# Shaping a minibinder for a Rhizoctonia solani DRBM domain protein

The target is a DRBM domain-containing protein from Rhizoctonia solani.

Target sequence: MASFYTRAYTPNRSSQYRDQLNIWCDRIGIAHIQFDSTLTGHYDDQGRQLHQASPIFPSVVSYAARGRSQEEAYRASCSLIPWDRLRMRPESIAYEFQTCSDGSILATPFLMSYGQYAPLTNIVGWGTSRRSAEERAAEMLLCSGHYCFTN

Starting minibinder: MLQNIKRIERIMKNLVKTTNWDDEDDVKTAVRQKKILVRYFVEAVESFIENSDPSEEELEAVEQLIENVEEIVKEVKRRVKEFLKKKRAQ

Here is the predicted structure of the unmutated complex.
């Protein structure tokens, strides 16, 4: 996956990294990144329970589409993807296909979360609250400087 | 992560279920997606073994997932062969 955008970014203060991330998303014209946040069975040194937060790559989720057939859903999703801006090729993206309750097919593109190919799954924030875990994850994503990586 | 391997296996199962094996365009998409998913599956297994020092129980789970994926690939091959037979017979 080729780099889509970015130059190195040094986050301002440790707090409010989610706001900084949202500003970058607005500037480049993508949806704000959401976080998958959960309370875990892990605890810090003071016995406080830890939350784990991972960013959800919004451009992949934003490009899901429905169709009456698998091919129709696939083509509809492909037409939404700004391949040139993401520096991606249709041959490099995988899809999850699901039958919806009305019988239509939902096509959801996804990227493999392995190594440097899917940075959103390699960014995990920990904290003693949902908010602090998400702030840590946002900081790590900003410090990586990018939503895209070249293989 | 064992979860990534399980996810890819589930997605491959769904691919077979959502494909209209009588429709040429659906079959073409399924074949293309199967190739990508097999590559993802192999990479996920290699990463898990190399980077996570898996337990014997985890290795047994991976072996089962490998067997499941092999059966899915066989099923895709069978469906493609049936489609090609029908197309030749018109």
């Amino acid at each position: 996956m080729a780099s889509f955008y970015t130059r190195a970014y040094t986050p301002n203060r440790s707090s409010q990294y989610r706001d900084q991330l949202n500003i970058w998303c607005d500037r480049i014209g993508i949806a704000h990144i959401q976080f998958d946040s959960t309370l875990t069975g892990h605890y810090d040194d003071q016995g406080r329970q830890l939350h784990q937060a991972s960013p959800i790559f919004p451009s992949v989720v934003s490009y899901a589409a429905r169709g009456r057939s698998q091919e129709e859903a696939y083509r509809a999703s492909c037409s939404l993807i700004p391949w040139d801006r993401l520096r991606m090729r249709p041959e490099s993206i995988a899809y999850e296909f699901q039958t919806c309750s009305d019988g239509s097919i939902l096509a959801t593109p996804f990227l493999m979360s392995y190594g440097q190919y899917a940075p959103l799954t390699n960014i995990v924030g920990w904290g003693t609250s949902r908010r602090s875990a998400e702030e840590r994850a946002a900081e790590m994503l900003l410090c990586s400087g990018h939503y895209c990586f070249t293989n | 992560m064992l979860q990534n391997i399980k996810r890819i296996e589930r997605i491959m199962k769904n691919l077979v279920k959502t494909t209209n094996w009588d429709d040429e365009d659906d079959v073409k998409t399924a074949v293309r997606q199967k190739k990508i998913l097999v590559r993802y599956f192999v990479e996920a297994v290699e990463s898990f073994i190399e980077n996570s020092d898996p337990s014997e129980e985890e290795l047994e789970a991976v072996e089962q997932l490998i067997e499941n994926v092999e059966e899915i690939v066989k099923e895709v091959k069978r469906r493609v062969k049936e489609f090609l037979k029908k197309k030749r017979a018109q």

All structures and changes in binding here come from computation, not measurement.

## Along the two helices

Problem: The binder's Leu15, in helix 1, rests on target Phe97. Its Tyr40, in helix 2, hydrogen-bonds to the target's Ser92 backbone and lies against Ala94, Phe110 and Met112. What follows from mutating leucine 15 to phenylalanine and tyrosine 40 to isoleucine?

Solution: Predicted binding is essentially unchanged, so the starting design remains the baseline. The binder shifts, with Phe15 grazing target Gln70 and Phe97, and Ile40 keeping only Met112. New contacts from binder Met1 to target Ser54 and Val124 may offset the losses.

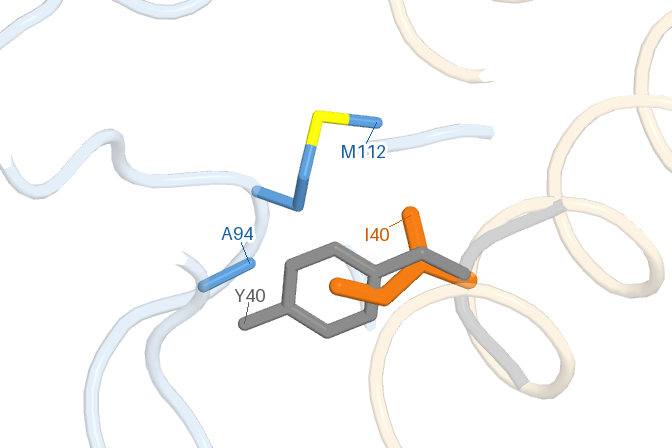
Tyrosine 40 to isoleucine near target Ala94 and Met112, with the old binder overlaid on the new pose (old side chain gray, new orange, target blue). Throughout, dashed lines are the polar contacts of just the one model drawn; a bond that most other predictions lack is treated as absent in the text.

Problem: Binder Asp26, in helix 2, hydrogen-bonds with target Gln70 and the Glu71 backbone. What if aspartate 26 to tyrosine accompanies tyrosine 40 to isoleucine?

Solution: The calculation strongly disfavors this mutant and finds no reliable placement for it. Since Ile40 was tolerated in another pairing, suspicion falls on Tyr26, whose ring may not fit a compact polar site.

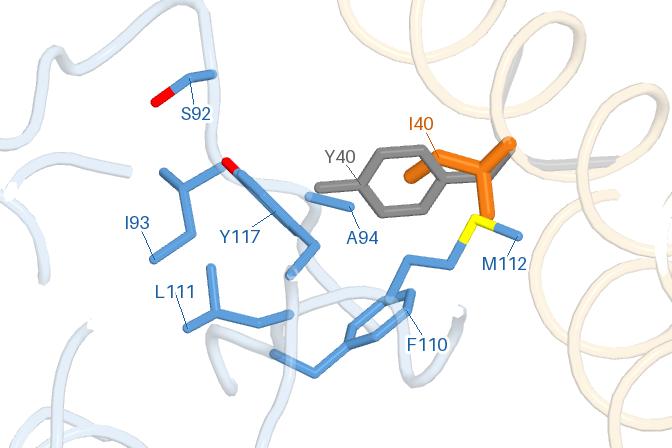
Tyrosine 40 to isoleucine, overlaid on the baseline pose near target Ser92, Ala94, Phe110 and Met112.

Problem: Binder Thr18 hydrogen-bonds to target Gln70 and touches Phe97 and Gln98, while binder Gln33 bonds to the target backbone at Ile93 and Tyr95. How do threonine 18 to leucine and glutamine 33 to phenylalanine fare?

Solution: They are predicted to weaken binding greatly, leaving the pose uncertain. Neither new side chain can hydrogen-bond, a plausible cause, though the blame cannot be divided.

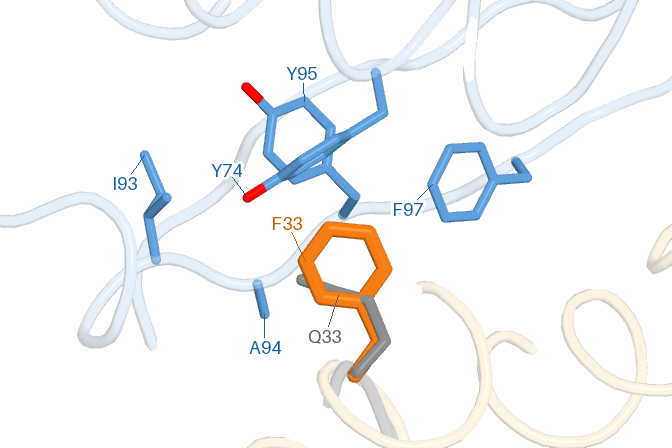
Glutamine 33 to phenylalanine, overlaid on the baseline pose near target Tyr74, Ile93, Tyr95 and Phe97.

Problem: Binder Asp25, early in helix 2, sits against target Glu71. What does aspartate 25 to isoleucine do?

Solution: It is expected to reduce affinity, and no dependable pose emerges. The lone contact explains little, but a branched hydrophobic residue may suit this charged spot poorly.

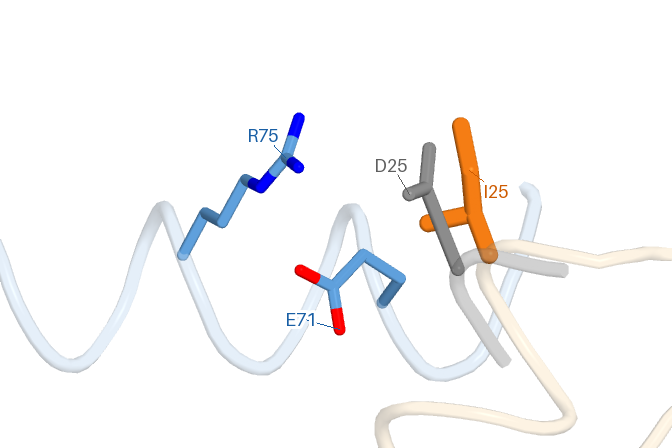
Aspartate 25 to isoleucine beside target Glu71 and Arg75.

Problem: Binder Asn4, in helix 1, has no consistent target partner, whereas Tyr40 lies on a hydrophobic patch. What comes of asparagine 4 to histidine with tyrosine 40 to glutamine?

Solution: The pair is predicted to destabilize the complex severely, with no convincing binding arrangement. Polar glutamine may cover the patch poorly, although His4 could also be responsible.

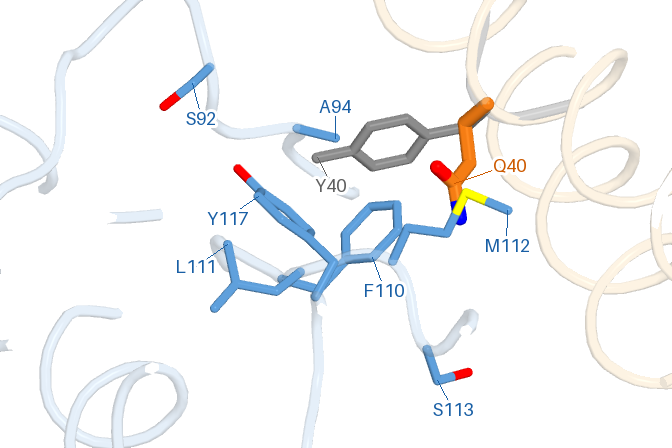
Tyrosine 40 to glutamine, overlaid on the baseline pose near target Ala94, Phe110 and Met112.

## The face of helix 2

Problem: Binder Thr29 hydrogen-bonds to target Glu71 and touches Tyr74. What happens with threonine 29 to leucine plus tyrosine 40 to phenylalanine, which removes the hydroxyl from the ring near target Ser92?

Solution: This mutant is favored by the calculation and becomes the baseline. In a shifted pose, Leu29 nestles against target Gln70, Glu71, Tyr74 and Phe97, while Phe40 rests on Met112. Leucine's fit against the aromatic rings is a likely benefit, but neither mutation is tested alone.

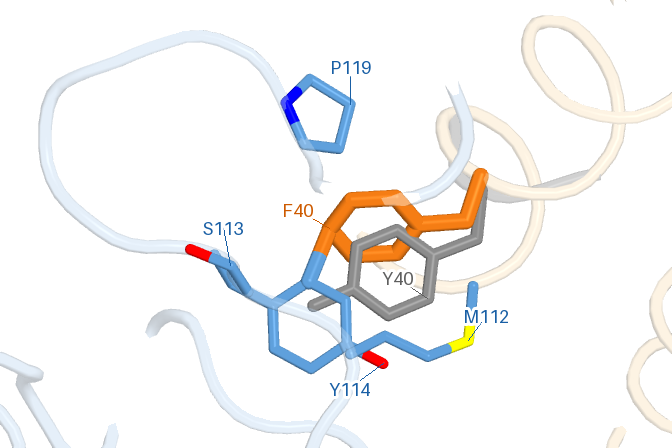
Tyrosine 40 to phenylalanine near target Met112, Ser113 and Pro119, with the old binder overlaid on the new pose.

Problem: Neither binder Met12, in helix 1, nor Glu43, in helix 2, touches the target consistently. Do methionine 12 to glutamine and glutamate 43 to methionine matter?

Solution: Together they are predicted to strengthen binding greatly, and both join the baseline. Met43 reaches target Pro119 and Thr121, Gln12 still has no regular partner, and binder Met1 gains contacts with target Ser54 and Val124. Trading a charge for a flexible nonpolar chain probably extends the interface, though Gln12 may contribute indirectly.

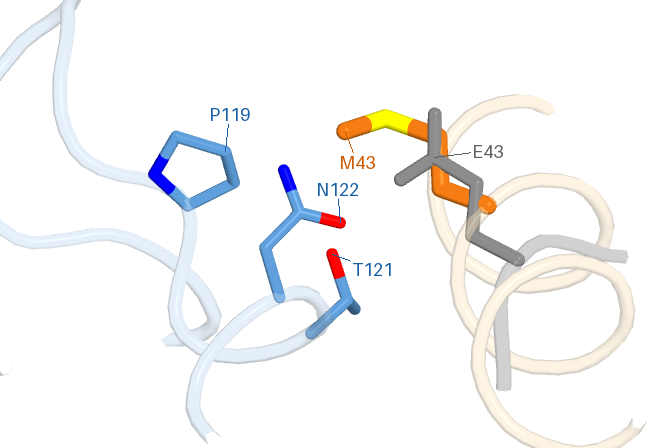
Glutamate 43 to methionine beside target Pro119, Thr121 and Asn122.

Problem: Further along helix 2, binder Ala44 brushes target Thr121, and binder Ser47 hydrogen-bonds to that residue's backbone. What about alanine 44 to serine with serine 47 to glutamate?

Solution: The calculation disfavors the pair. Ser44 skims target Met112 and Gly115, and Glu47 lies against Tyr114 and Gly115. Both the Ser47 bond and Met43's contact with Thr121 disappear, which may outweigh gains elsewhere on the helix.

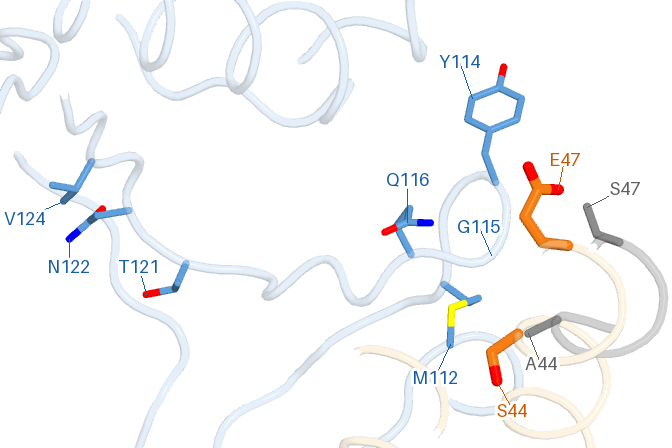
Alanine 44 to serine and serine 47 to glutamate near target Met112, Tyr114, Gly115 and Thr121.

## Helix 1 and the connecting loop

Problem: Binder Asn14 makes only glancing contact with target Glu96 and Phe97. How does asparagine 14 to valine affect the complex?

Solution: It is expected to reduce affinity sharply, and the binder's position becomes unclear. Such light contacts do not explain this, though valine offers the nearby carboxylate no hydrogen bond.

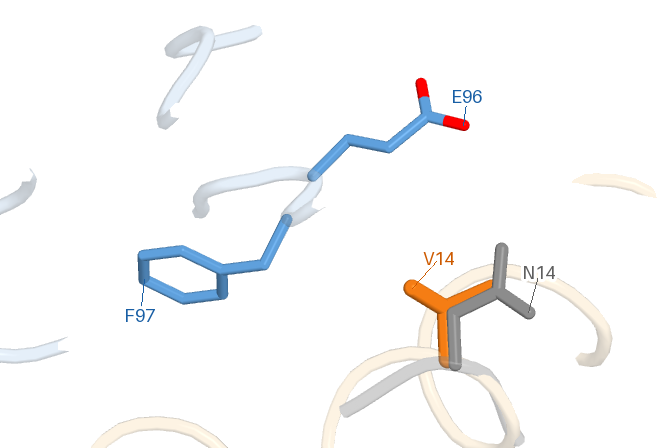
Asparagine 14 to valine, overlaid on the baseline pose beside target Glu96 and Phe97.

Problem: Binder Arg7 hydrogen-bonds to target Ser59 and the Phe57 backbone. What is the effect of arginine 7 to isoleucine?

Solution: The mutation is predicted to stabilize the complex and is carried forward. Ile7 settles against target Phe110. Binder Leu2 and Gln3 gain backbone hydrogen bonds to target Asp36, and binder Asn14 now bonds to Glu96. Although a few contacts elsewhere vanish, the shorter, nonpolar side chain seems to seat helix 1 better.

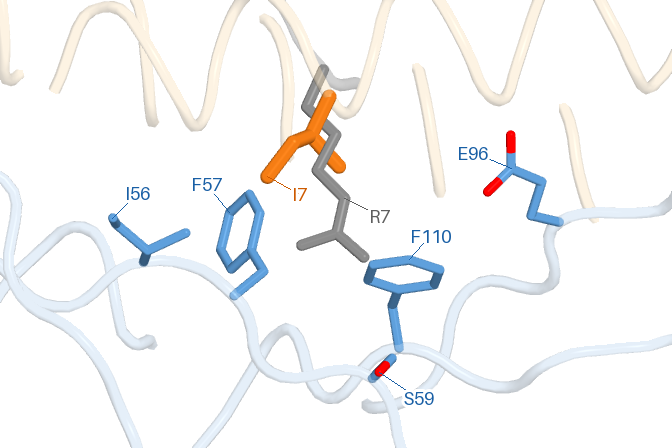
Arginine 7 to isoleucine among target Phe57, Ser59, Glu96 and Phe110.

Problem: Binder Thr19, in the loop between helices 1 and 2, bonds to target Gln70 through both backbone and side chain. What does threonine 19 to alanine change?

Solution: Expected affinity holds about level, and the baseline keeps threonine. Ala19 scarcely meets Gln70, but binder Leu15 and Asp26 pick up contacts with it, perhaps compensating.

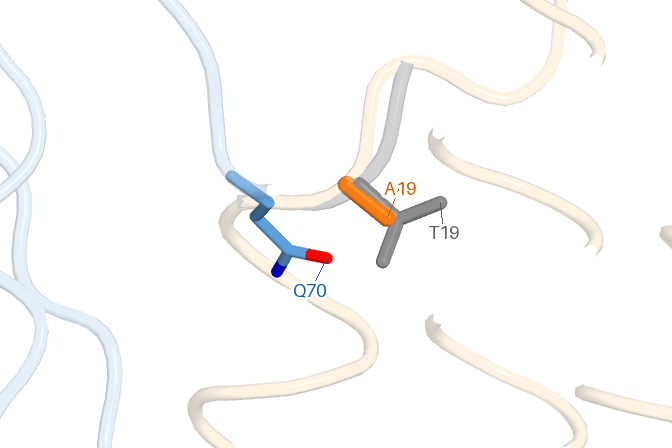
Threonine 19 to alanine beside target Gln70.

## The N-terminus

Problem: Binder Leu2, at the start of helix 1, hydrogen-bonds through its backbone to target Asp36. How does leucine 2 to proline fare?

Solution: It is predicted to weaken binding drastically, with no trustworthy pose. Proline lacks a backbone NH, so it probably cannot maintain the bond to the carboxylate.

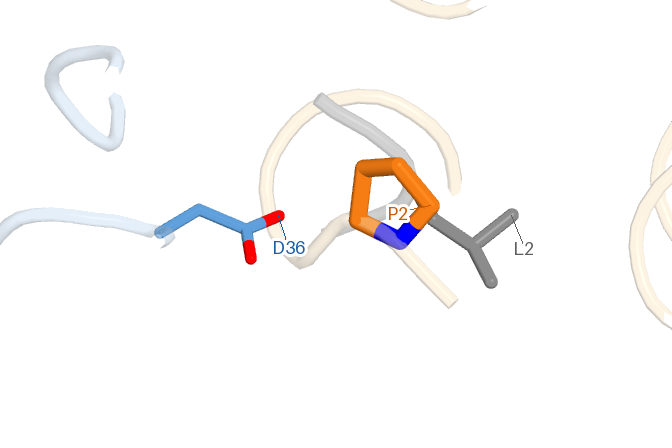
Leucine 2 to proline, overlaid on the baseline pose beside target Asp36.

Problem: Binder Gln3 touches target Asp36 and Ile56, bonding to Asp36 through its backbone, and binder Ile8 leans on target Phe57. What results from glutamine 3 to arginine with isoleucine 8 to leucine?

Solution: The calculation has no clear preference, so the baseline stands. Arg3 retains the backbone bond and the Ile56 contact, while Leu8 touches target Phe57 and Met112. Both apparently do much the same job as before.

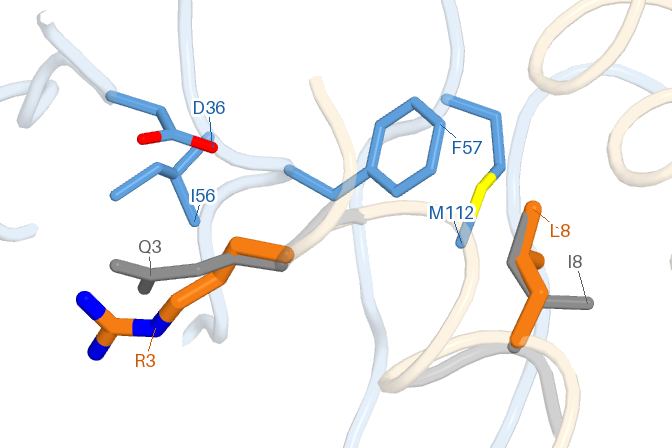
Glutamine 3 to arginine and isoleucine 8 to leucine near target Asp36, Ile56, Phe57 and Met112.

## Helix 2 near target Glu71

Problem: Binder Asp25 still touches target Glu71, and binder Asp26 bonds to its backbone. What if aspartate 25 to isoleucine is combined with aspartate 26 to histidine?

Solution: This mutant is heavily disfavored by the calculation and cannot be placed with confidence. Ile25 alone was unfavorable in an earlier baseline, and histidine may add to the cost by replacing a compact hydrogen-bond acceptor with a ring.

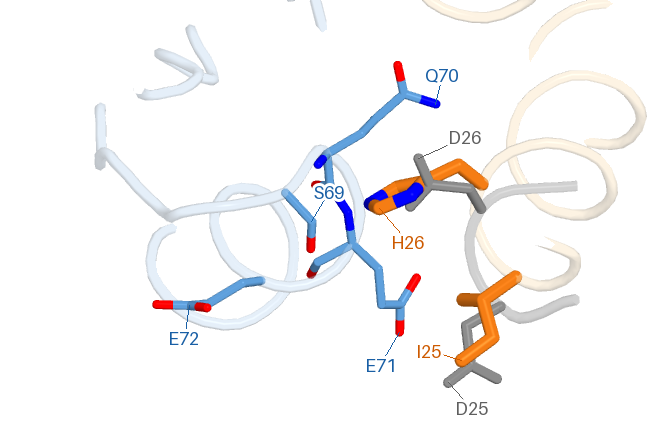
Aspartate 25 to isoleucine and aspartate 26 to histidine, overlaid on the baseline pose near target Gln70 and Glu71.

Problem: Binder Leu29 sits against target Gln70, Tyr74 and Phe97. Binder Asn51, at the far end of helix 2, touches target Val124 and bonds through its backbone to Gln52. What do leucine 29 to tyrosine and asparagine 51 to tyrosine bring?

Solution: They are predicted to destabilize the complex substantially, leaving its geometry unresolved. Either ring could be too bulky for its site.

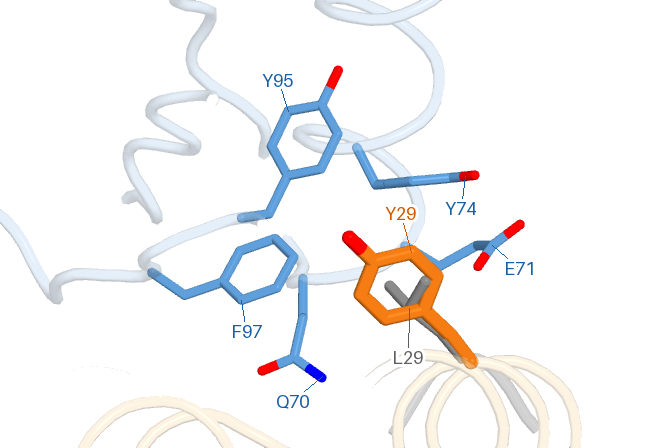
Leucine 29 to tyrosine, overlaid on the baseline pose near target Gln70, Tyr74 and Phe97.

## What the target wants

The best design carries Ile7, Gln12, Leu29, Phe40 and Met43. Its interface is modelled with confidence, and it is predicted to bind far more strongly than the start.

Final sequence: MLQNIKIIERIQKNLVKTTNWDDEDDVKLAVRQKKILVRFFVMAVESFIENSDPSEEELEAVEQLIENVEEIVKEVKRRVKEFLKKKRAQ

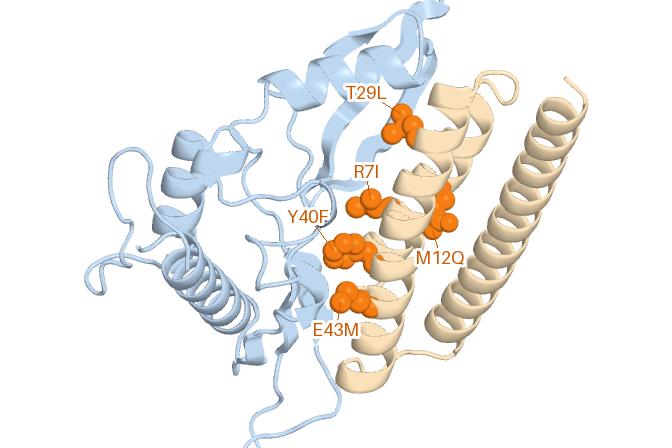
The final complex, with the target pale blue, the binder pale orange and the mutated side chains as orange spheres.

The predictions favor hydrophobic binder residues facing the target's nonpolar surfaces: isoleucine at 7 against Phe110, leucine at 29 against Tyr74 and Phe97, phenylalanine at 40 against Met112, and methionine at 43 against Pro119. Only Ile7 is supported by a single mutation.

Around these, they favor keeping polar contacts: the binder's N-terminal backbone with target Asp36, Arg10 and Asn14 with target Glu96, Thr18 with target Gln70, and Asp26, Gln33 and Ser47 with the target backbone. Binder positions 3, 8 and 19 appear more forgiving.

The calculations argue against proline at binder position 2, valine at 14 and isoleucine at 25. On evidence from paired mutations only, they also discourage rings at 26 and 33, tyrosine at 29 or 51, glutamine at 40 and glutamate at 47.